User: The target is a DUF600 family protein: MSEPSGLFAEQEAFNTVGSILFGLLVDGDERIEYRSSMTVAGVASKVMAFNPAGRLEAPSGRYNTPDTPYALDRAFKVLRQACYRPGAGTWFSVLVVVQASGAASVEYNYDREVDFSLGGIDPISYVTDQEKFPRNVDQQPEWLKLRLAEGRARLAARDK

The starting minibinder is: MDYKIDFEEELVLYINKDGINIELSLFYIWRVFTGESTLEGFEETIRSEEFKEFVKEIVKKLQ

Computed backbone of the complex, before any changes:
């Protein structure tokens, strides 16, 4: 059985990630931002808790990097599954912002090539992702078509 | 850079670098390592010394 997907599953998964992120806020934090790039093969994520007294600086303000539970990325994997639509795949990156007020927002990226902050990820990762979350060819951006072709060629070469 | 492999529950390689949390599936690493498209031999292979050395090379490339 595939894991749950659809509008109800999406809302429940979003509430879960939002609750975890809200629980990471400490006194003085104005908001927390979670960003990740993801396939079934891997995740690269960063959490920034924005606070005027933060130790680190970004163009959008000063921040701290809170310790995050392993459950956070796992909850985002559930959200990614919930966002899957047959033939259309799921997103490759996400931004969730939770305000100190509790207001939350999300932005999904379905179509732009992502940077995993790893010097690239092996194209086999996209082959693996296509197997679990297939997109019809007409739903595949050109960069994805190229990565899939490359990954399939590499699997075929190793098979021999 | 800190890394950790979970062979039991999540079956992932965890890496933290410069405030970025990275997680790589052992299934993915195994496919890169072996070229296989099925799970035959996966559990045995990911516990082998050859696979563990391959993981160390991946971590080294991320430094």
């Amino acid at each position: 059985m595939s894991e749950p997907s659809g509008l109800f599953a999406e809302q429940e998964a979003f509430n879960t990630v939002g609750s975890i992120l809200f629980g990471l806020l400490v006194d003085g934090d104005e908001r927390i931002e979670y960003r990740s790039s993801m396939t079934v093969a891997g995740v690269a994520s960063k959490v920034m808790a924005f606070n005027p007294a933060g130790r680190l600086e970004a163009p959008s303000g000063r921040y701290n990097t809170p310790d995050t539970p392993y459950a956070l990325d796992r909850a985002f994997k559930v959200l990614r599954q919930a966002c899957y639509r047959p033939g259309a795949g799921t997103w490759f990156s996400v931004l969730v912002v939770v305000q100190a007020s509790g207001a939350a927002s999300v932005e999904y990226n379905y179509d732009r090539e992502v940077d995993f902050s790893l010097g690239g990820i092996d194209p086999i990762s996209y082959v693996t992702d296509q197997e679990k979350f297939p997109r019809n060819v007409d739903q595949q951006p050109e960069w994805l078509k190229l990565r899939l072709a490359e990954g399939r060629a590499r699997l075929a070469a190793r098979d021999k | 850079m800190d890394y950790k492999i979970d062979f039991e529950e999540e079956l992932v390689l965890y890496i933290n670098k410069d405030g970025i949390n990275i997680e790589l599936s052992l299934f993915y690493i195994w496919r890169v390592f072996t070229g296989e498209s099925t799970l035959e031999g996966f559990e045995e292979t990911i516990r082998s010394e050859e696979f563990k050395e391959f993981v160390k090379e991946i971590v080294k490339k991320l430094q």

Where does it sit?

Reply: Its third strand pairs with target Ala41, Val43 and Ser45, while its first helix rests against target Ile124, Thr128 and Leu155. All structures and outcomes here are computed, with no experimental measurement. Substituted residues are the binder's, and their contact partners are the target's. Each mutant is compared with the parent sequence, the best design so far.

User: Classify tyrosine in place of Arg31 plus arginine in place of Val32. Arg31 bonds to Thr128 and Glu131; Val32 contacts Asp122 and Ile124.

Reply: Predicted affinity-reducing. Tyrosine loses both bonds, and Arg32 hardly engages; either loss could matter.

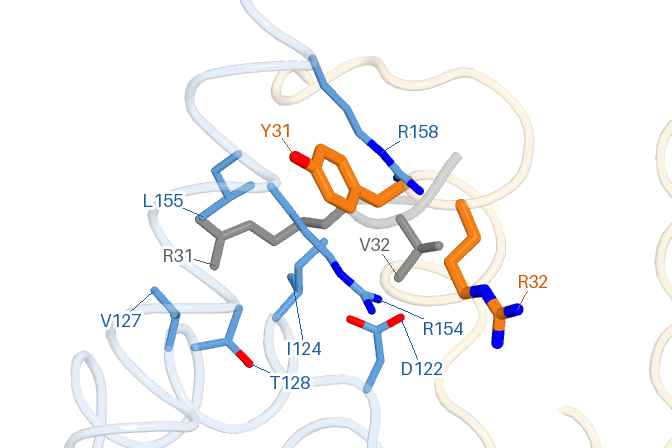
Tyrosine in place of Arg31 and arginine in place of Val32 (old gray, new orange), near target Ile124 and Thr128 (blue). Only one of the repeated predictions is pictured each time, with dashes for its possible hydrogen bonds; the discussion ignores those that don't recur across predictions.

User: Is tyrosine in place of Lys4, with phenylalanine in place of Tyr14, enhancing, neutral or detrimental? Both originals contact Tyr70.

Reply: Strongly detrimental, as modelled. No reliable pose emerges to show why.

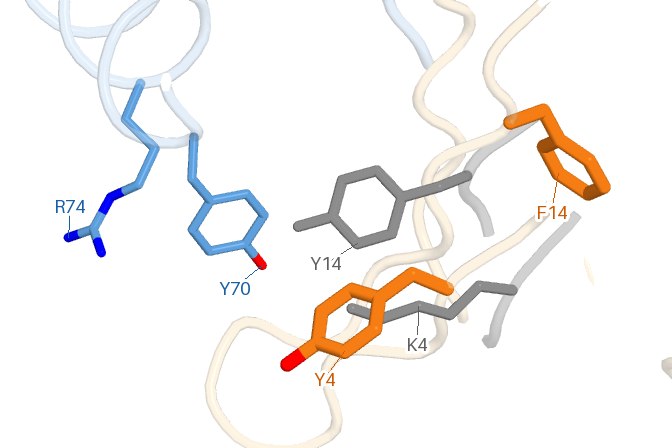
Tyrosine in place of Lys4 and phenylalanine in place of Tyr14, near target Tyr70.

User: Would lysine in place of Glu36 and phenylalanine in place of Leu62 be an upgrade? Glu36 has no steady partner; Leu62 meets Leu118.

Reply: Yes, a predicted upgrade, and both carry forward. Lys36 grazes Leu155, while Phe62 keeps Leu118, perhaps covering that hydrophobic side chain better.

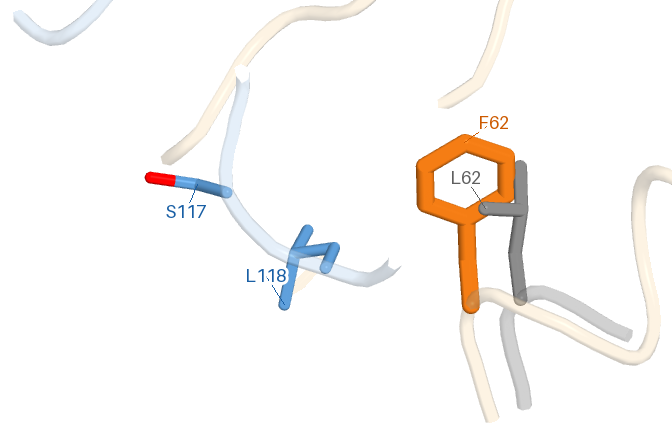
Phenylalanine in place of Leu62, near target Leu118.

User: Verdict on tryptophan in place of Glu10 and leucine in place of Glu23? The glutamates form salt bridges with Arg74 and Lys77, respectively.

Reply: Very detrimental by prediction, with no dependable pose. Removing both charge pairs may be responsible.

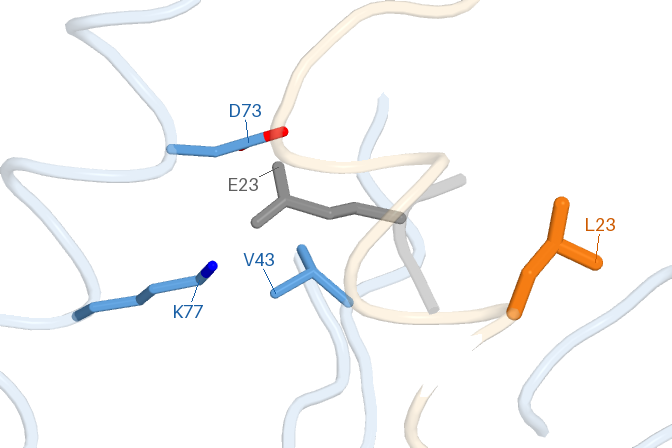
Leucine in place of Glu23, overlaid on the parent's pose near target Lys77.

User: Is isoleucine in place of Ser25, with tryptophan in place of Phe62, harmful or helpful? Ser25 pairs with Ala41; Phe62 touches Leu118.

Reply: Predicted to be very harmful. Placement becomes uncertain, possibly because either larger side chain crowds the interface.

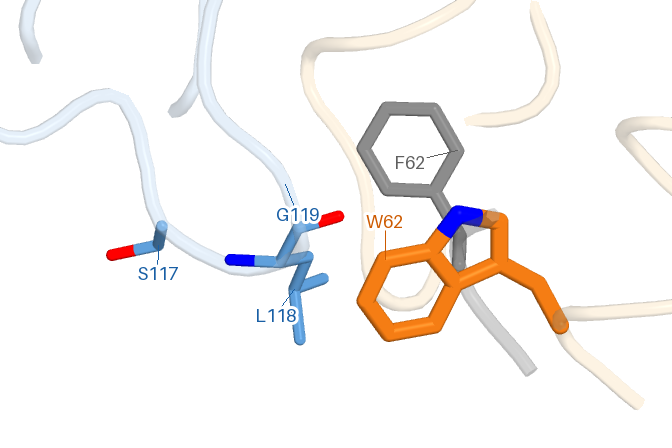
Tryptophan in place of Phe62, overlaid on the parent's pose near target Leu118.

User: What would you anticipate from valine in place of Ile22 and tryptophan in place of Tyr28? Ile22 contacts Ala44 and Leu118; Tyr28 hydrogen-bonds to Asp122's backbone.

Reply: A predicted decline. Valine misses Leu118, and tryptophan still packs but loses the hydrogen bond; both may contribute.

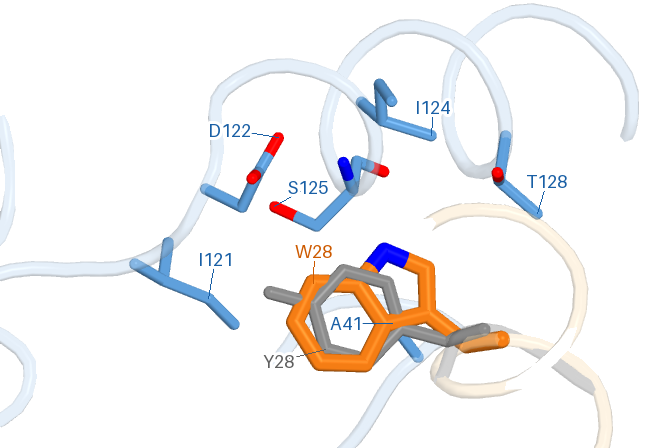
Tryptophan in place of Tyr28, near target Ile121 and Asp122.

User: Classify methionine in place of Lys4 plus tyrosine in place of Gly35. Lys4 now grazes Tyr70; Gly35, in a loop, brushes Arg158.

Reply: Computed as affinity-reducing. Tyr35 bonds to Arg158, but binder Phe33 loses its backbone bond there, suggesting a disturbed loop.

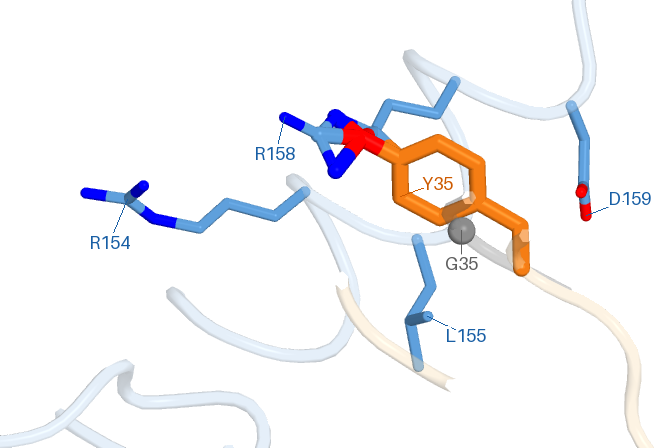
Tyrosine in place of Gly35, near target Arg158.

User: How would you class glutamate in place of Asn21 with asparagine in place of Gly35? Asn21 hydrogen-bonds to Thr68; Gly35 skims Arg158.

Reply: Detrimental to predicted affinity. Asn35 bonds to Arg154, but Glu21 loses Thr68 and may be repelled by target Asp73.

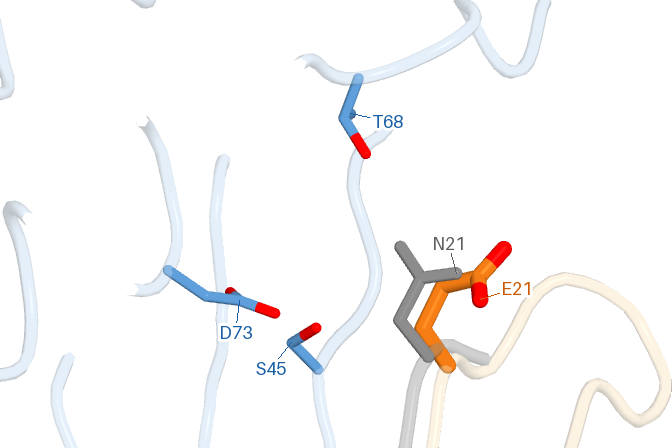
Glutamate in place of Asn21, near target Thr68 and Asp73.

User: Suppose someone puts alanine in place of Leu24 and arginine in place of Lys61, which lightly touch Ile121 and Leu118, respectively. An upgrade?

Reply: No, a modelled downgrade. Alanine no longer reaches Ile121, though such faint contacts explain little.

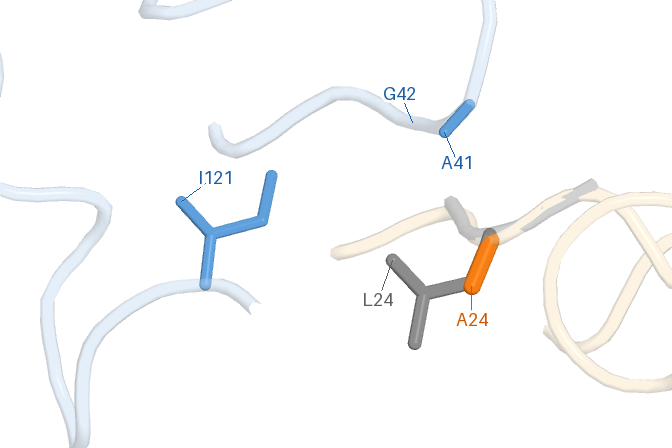
Alanine in place of Leu24, near target Ala41 and Ile121.

User: Verdict on leucine in place of Val32 and lysine in place of Thr38? Val32 contacts Asp122, Ile124 and Arg158; Thr38 has no steady partner.

Reply: Beneficial by prediction; both join the parent sequence. Leu32 keeps the packing but loses a backbone bond to Arg158, Lys38 brushes Asp159, and binder Ser37 gains Leu155. Fuller packing or charge attraction might help.

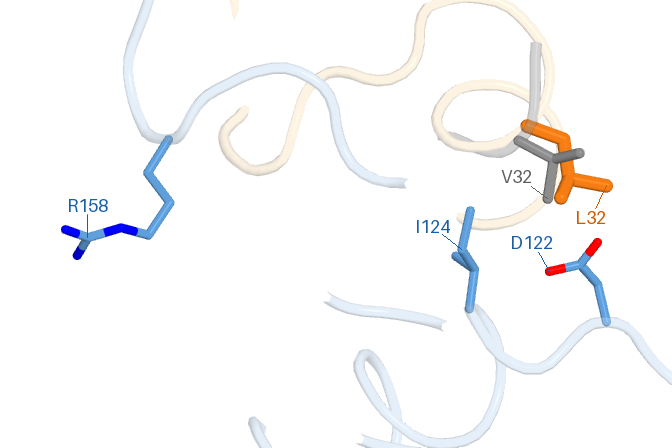
Leucine in place of Val32, near target Asp122 and Ile124.

User: Harmful or helpful: isoleucine in place of Lys4 and aspartate in place of Glu23? Lys4 skims Tyr70; Glu23 pairs with Lys77.

Reply: Harmful, as computed. The salt bridge survives, but binder Ile4 and Tyr14 lose Tyr70, a possible cause even though binder Leu11 gains it.

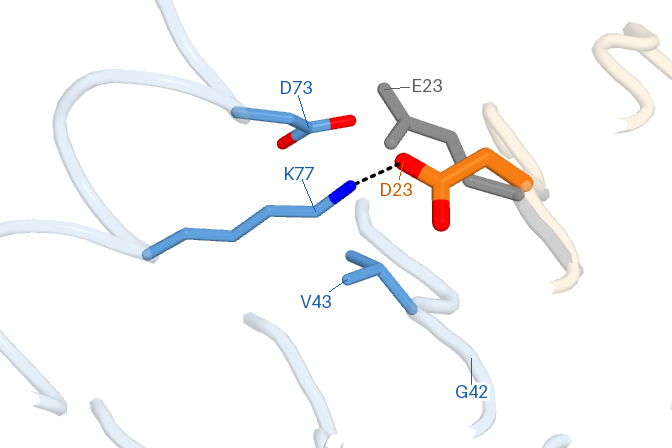
Aspartate in place of Glu23, near target Asp73 and Lys77.

User: What do you expect from tryptophan in place of Tyr28 and phenylalanine in place of Glu40? Tyr28 nestles against Ile121 and Ile124; Glu40 grazes Lys160.

Reply: A steep predicted decline, without a credible pose. Tryptophan again accompanies a loss, but its share is unclear.

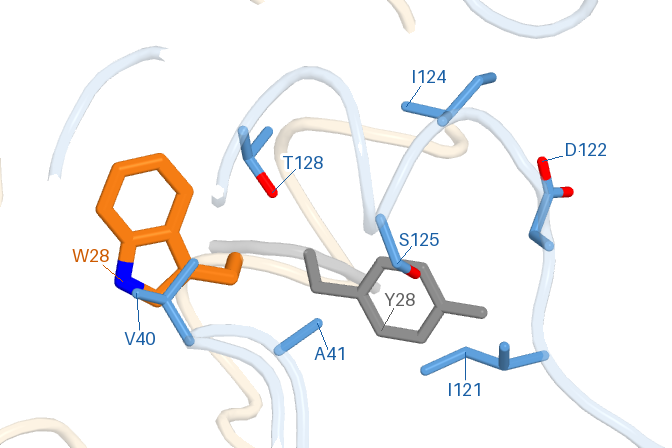
Tryptophan in place of Tyr28, near target Ile121 and Ile124.

User: Classify lysine in place of Glu23 plus asparagine in place of Tyr28. The originals bond to Lys77 and Asp122, respectively.

Reply: Strongly affinity-reducing in the model. Lys23 pairs with Asp73 and Asn28 bonds to Thr128, probably too little to replace the original bonds and aromatic packing.

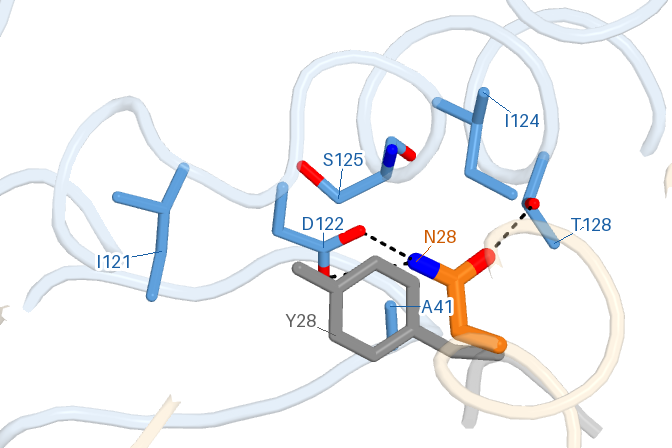
Asparagine in place of Tyr28, near target Asp122 and Thr128.

User: Enhancing, neutral or detrimental: threonine in place of Glu23 and tyrosine in place of Glu40? Glu23 engages Lys77; Glu40 brushes Lys160.

Reply: Predicted to be severely detrimental. The binder finds no convincing placement, perhaps because both target lysines lose acidic neighbours.

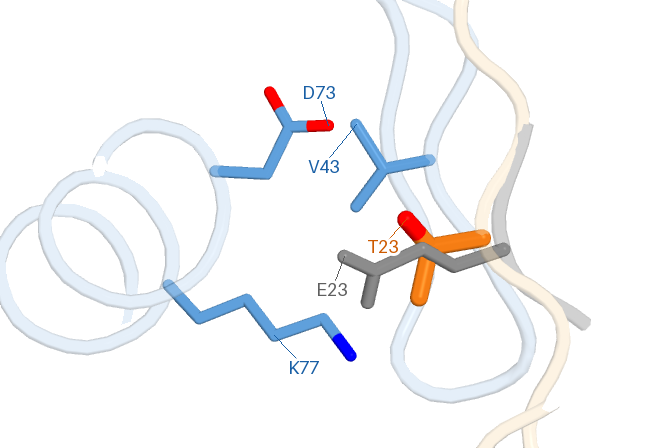
Threonine in place of Glu23, near target Val43 and Lys77.

User: Would arginine in place of Lys4 and isoleucine in place of Phe27 be an upgrade? Lys4 grazes Tyr70; Phe27 rests on Thr128.

Reply: No, a computed downgrade. Neither replacement holds a steady contact; isoleucine may lack the ring's reach.

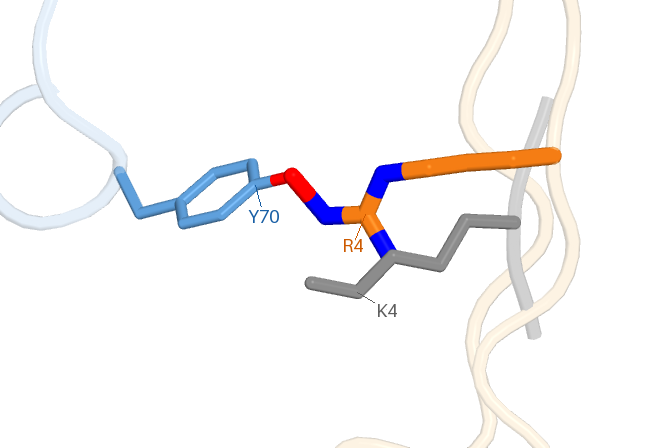
Arginine in place of Lys4, near target Tyr70.

User: Verdict on phenylalanine in place of both Leu24 and Ser37? Leu24 skims Ile121; Ser37 lies against Leu155.

Reply: Highly detrimental, as modelled. Both rings add packing, yet binder Tyr28 loses Ile124, so their bulk may displace the helix.

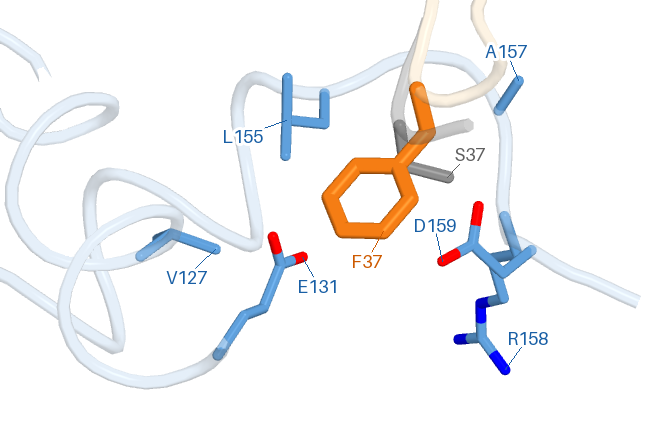
Phenylalanine in place of Ser37, near target Glu131 and Leu155.

User: Is lysine in place of both Asn21 and Leu39 harmful or helpful? Asn21 bonds to Ser45 and Thr68; Leu39 lacks a steady partner.

Reply: Helpful by prediction, and both are kept. Lys21 retains those bonds, lies against Tyr70 and forms a salt bridge with Asp73. Lys39 makes no steady contact, so charge pairing is plausible, though no mutant isolates it.

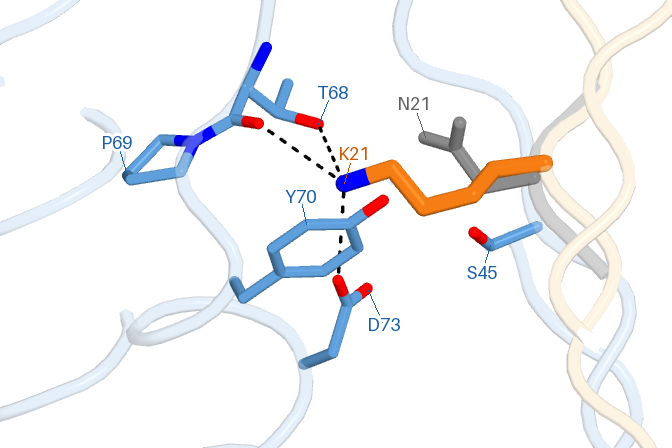
Lysine in place of Asn21, near target Thr68, Tyr70 and Asp73.

User: What would you anticipate from arginine in place of Ile22 and glutamine in place of Ser37? Ile22 touches Ala44; Ser37 now hydrogen-bonds to Asp159.

Reply: A large computed decline. Arg22 bonds to Leu118's backbone, but Gln37 loses the Asp159 bonds and binder Tyr28 its Asp122 bond, suggesting a shifted fit.

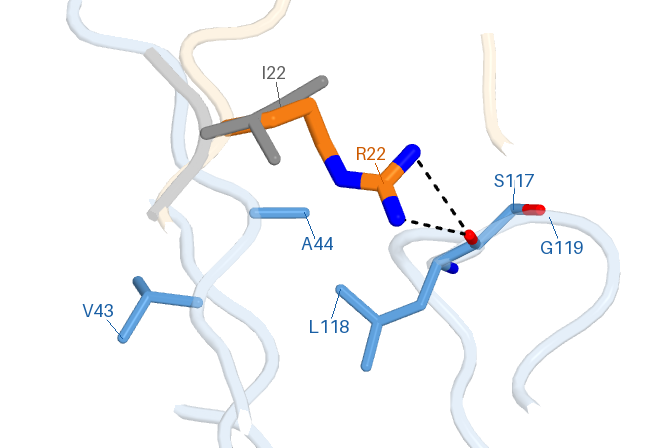
Arginine in place of Ile22, near target Ala44 and Leu118.

User: Classify histidine in place of Leu24 plus arginine in place of Phe27. Leu24 brushes Ala41; Phe27 leans on Thr128.

Reply: Predicted affinity-reducing. His24 remains peripheral, while Arg27 only grazes Thr128, so lost ring packing may contribute.

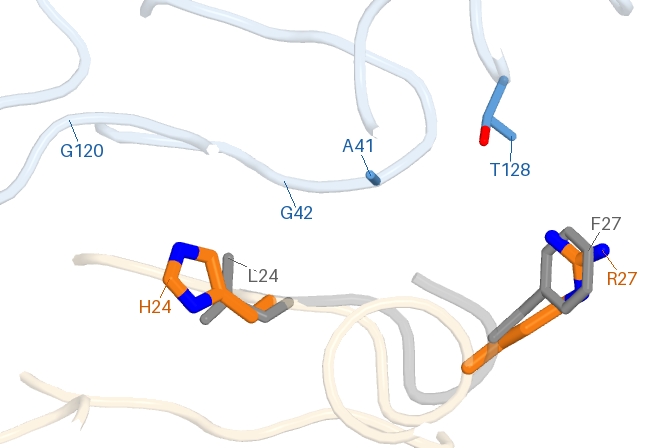
Histidine in place of Leu24 and arginine in place of Phe27, near target Ala41 and Thr128.

User: Which design comes out best, and what does this target want?

Reply: The best, predicted to be far better than the start, carries Lys21, Leu32, Lys36, Lys38, Lys39 and Phe62: MDYKIDFEEELVLYINKDGIKIELSLFYIWRLFTGKSKKEGFEETIRSEEFKEFVKEIVKKFQ

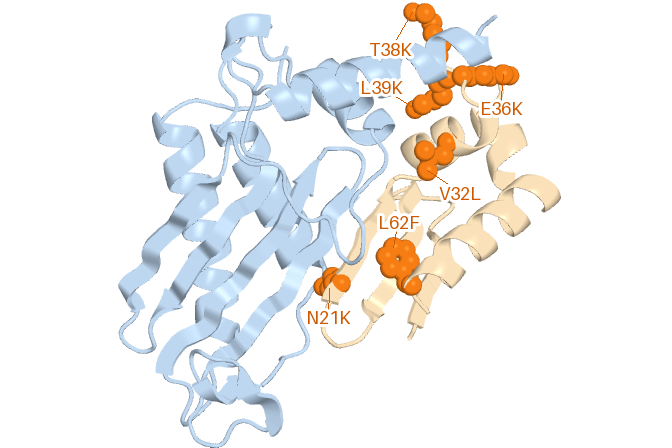
The final complex, target pale blue and binder pale orange, with substituted side chains as orange spheres.

Because substitutions come in pairs, individual preferences are inferences. The predictions favor a binder strand whose positions 21, 23 and 25 pair backbones with target Ser45, Val43 and Ala41. Along it, they favor lysine at 21 for target Asp73, isoleucine at 22 against target Ala44, glutamate at 23 for target Lys77, and a small serine at 25. Nearby, binder Lys4 and Tyr14 cover target Tyr70.

On the binder's first helix, they favor Phe27's ring against target Thr128, Tyr28 for packing and its hydrogen bond to target Asp122, Arg31 for target Glu131, and hydrophobic Leu32 against target Ile124.

They disfavor an acid at binder position 21, replacing Glu23 or Tyr28, and enlarging the binder's loop residues Gly35 or Ser37, where new contacts tend to come with the loss of existing ones.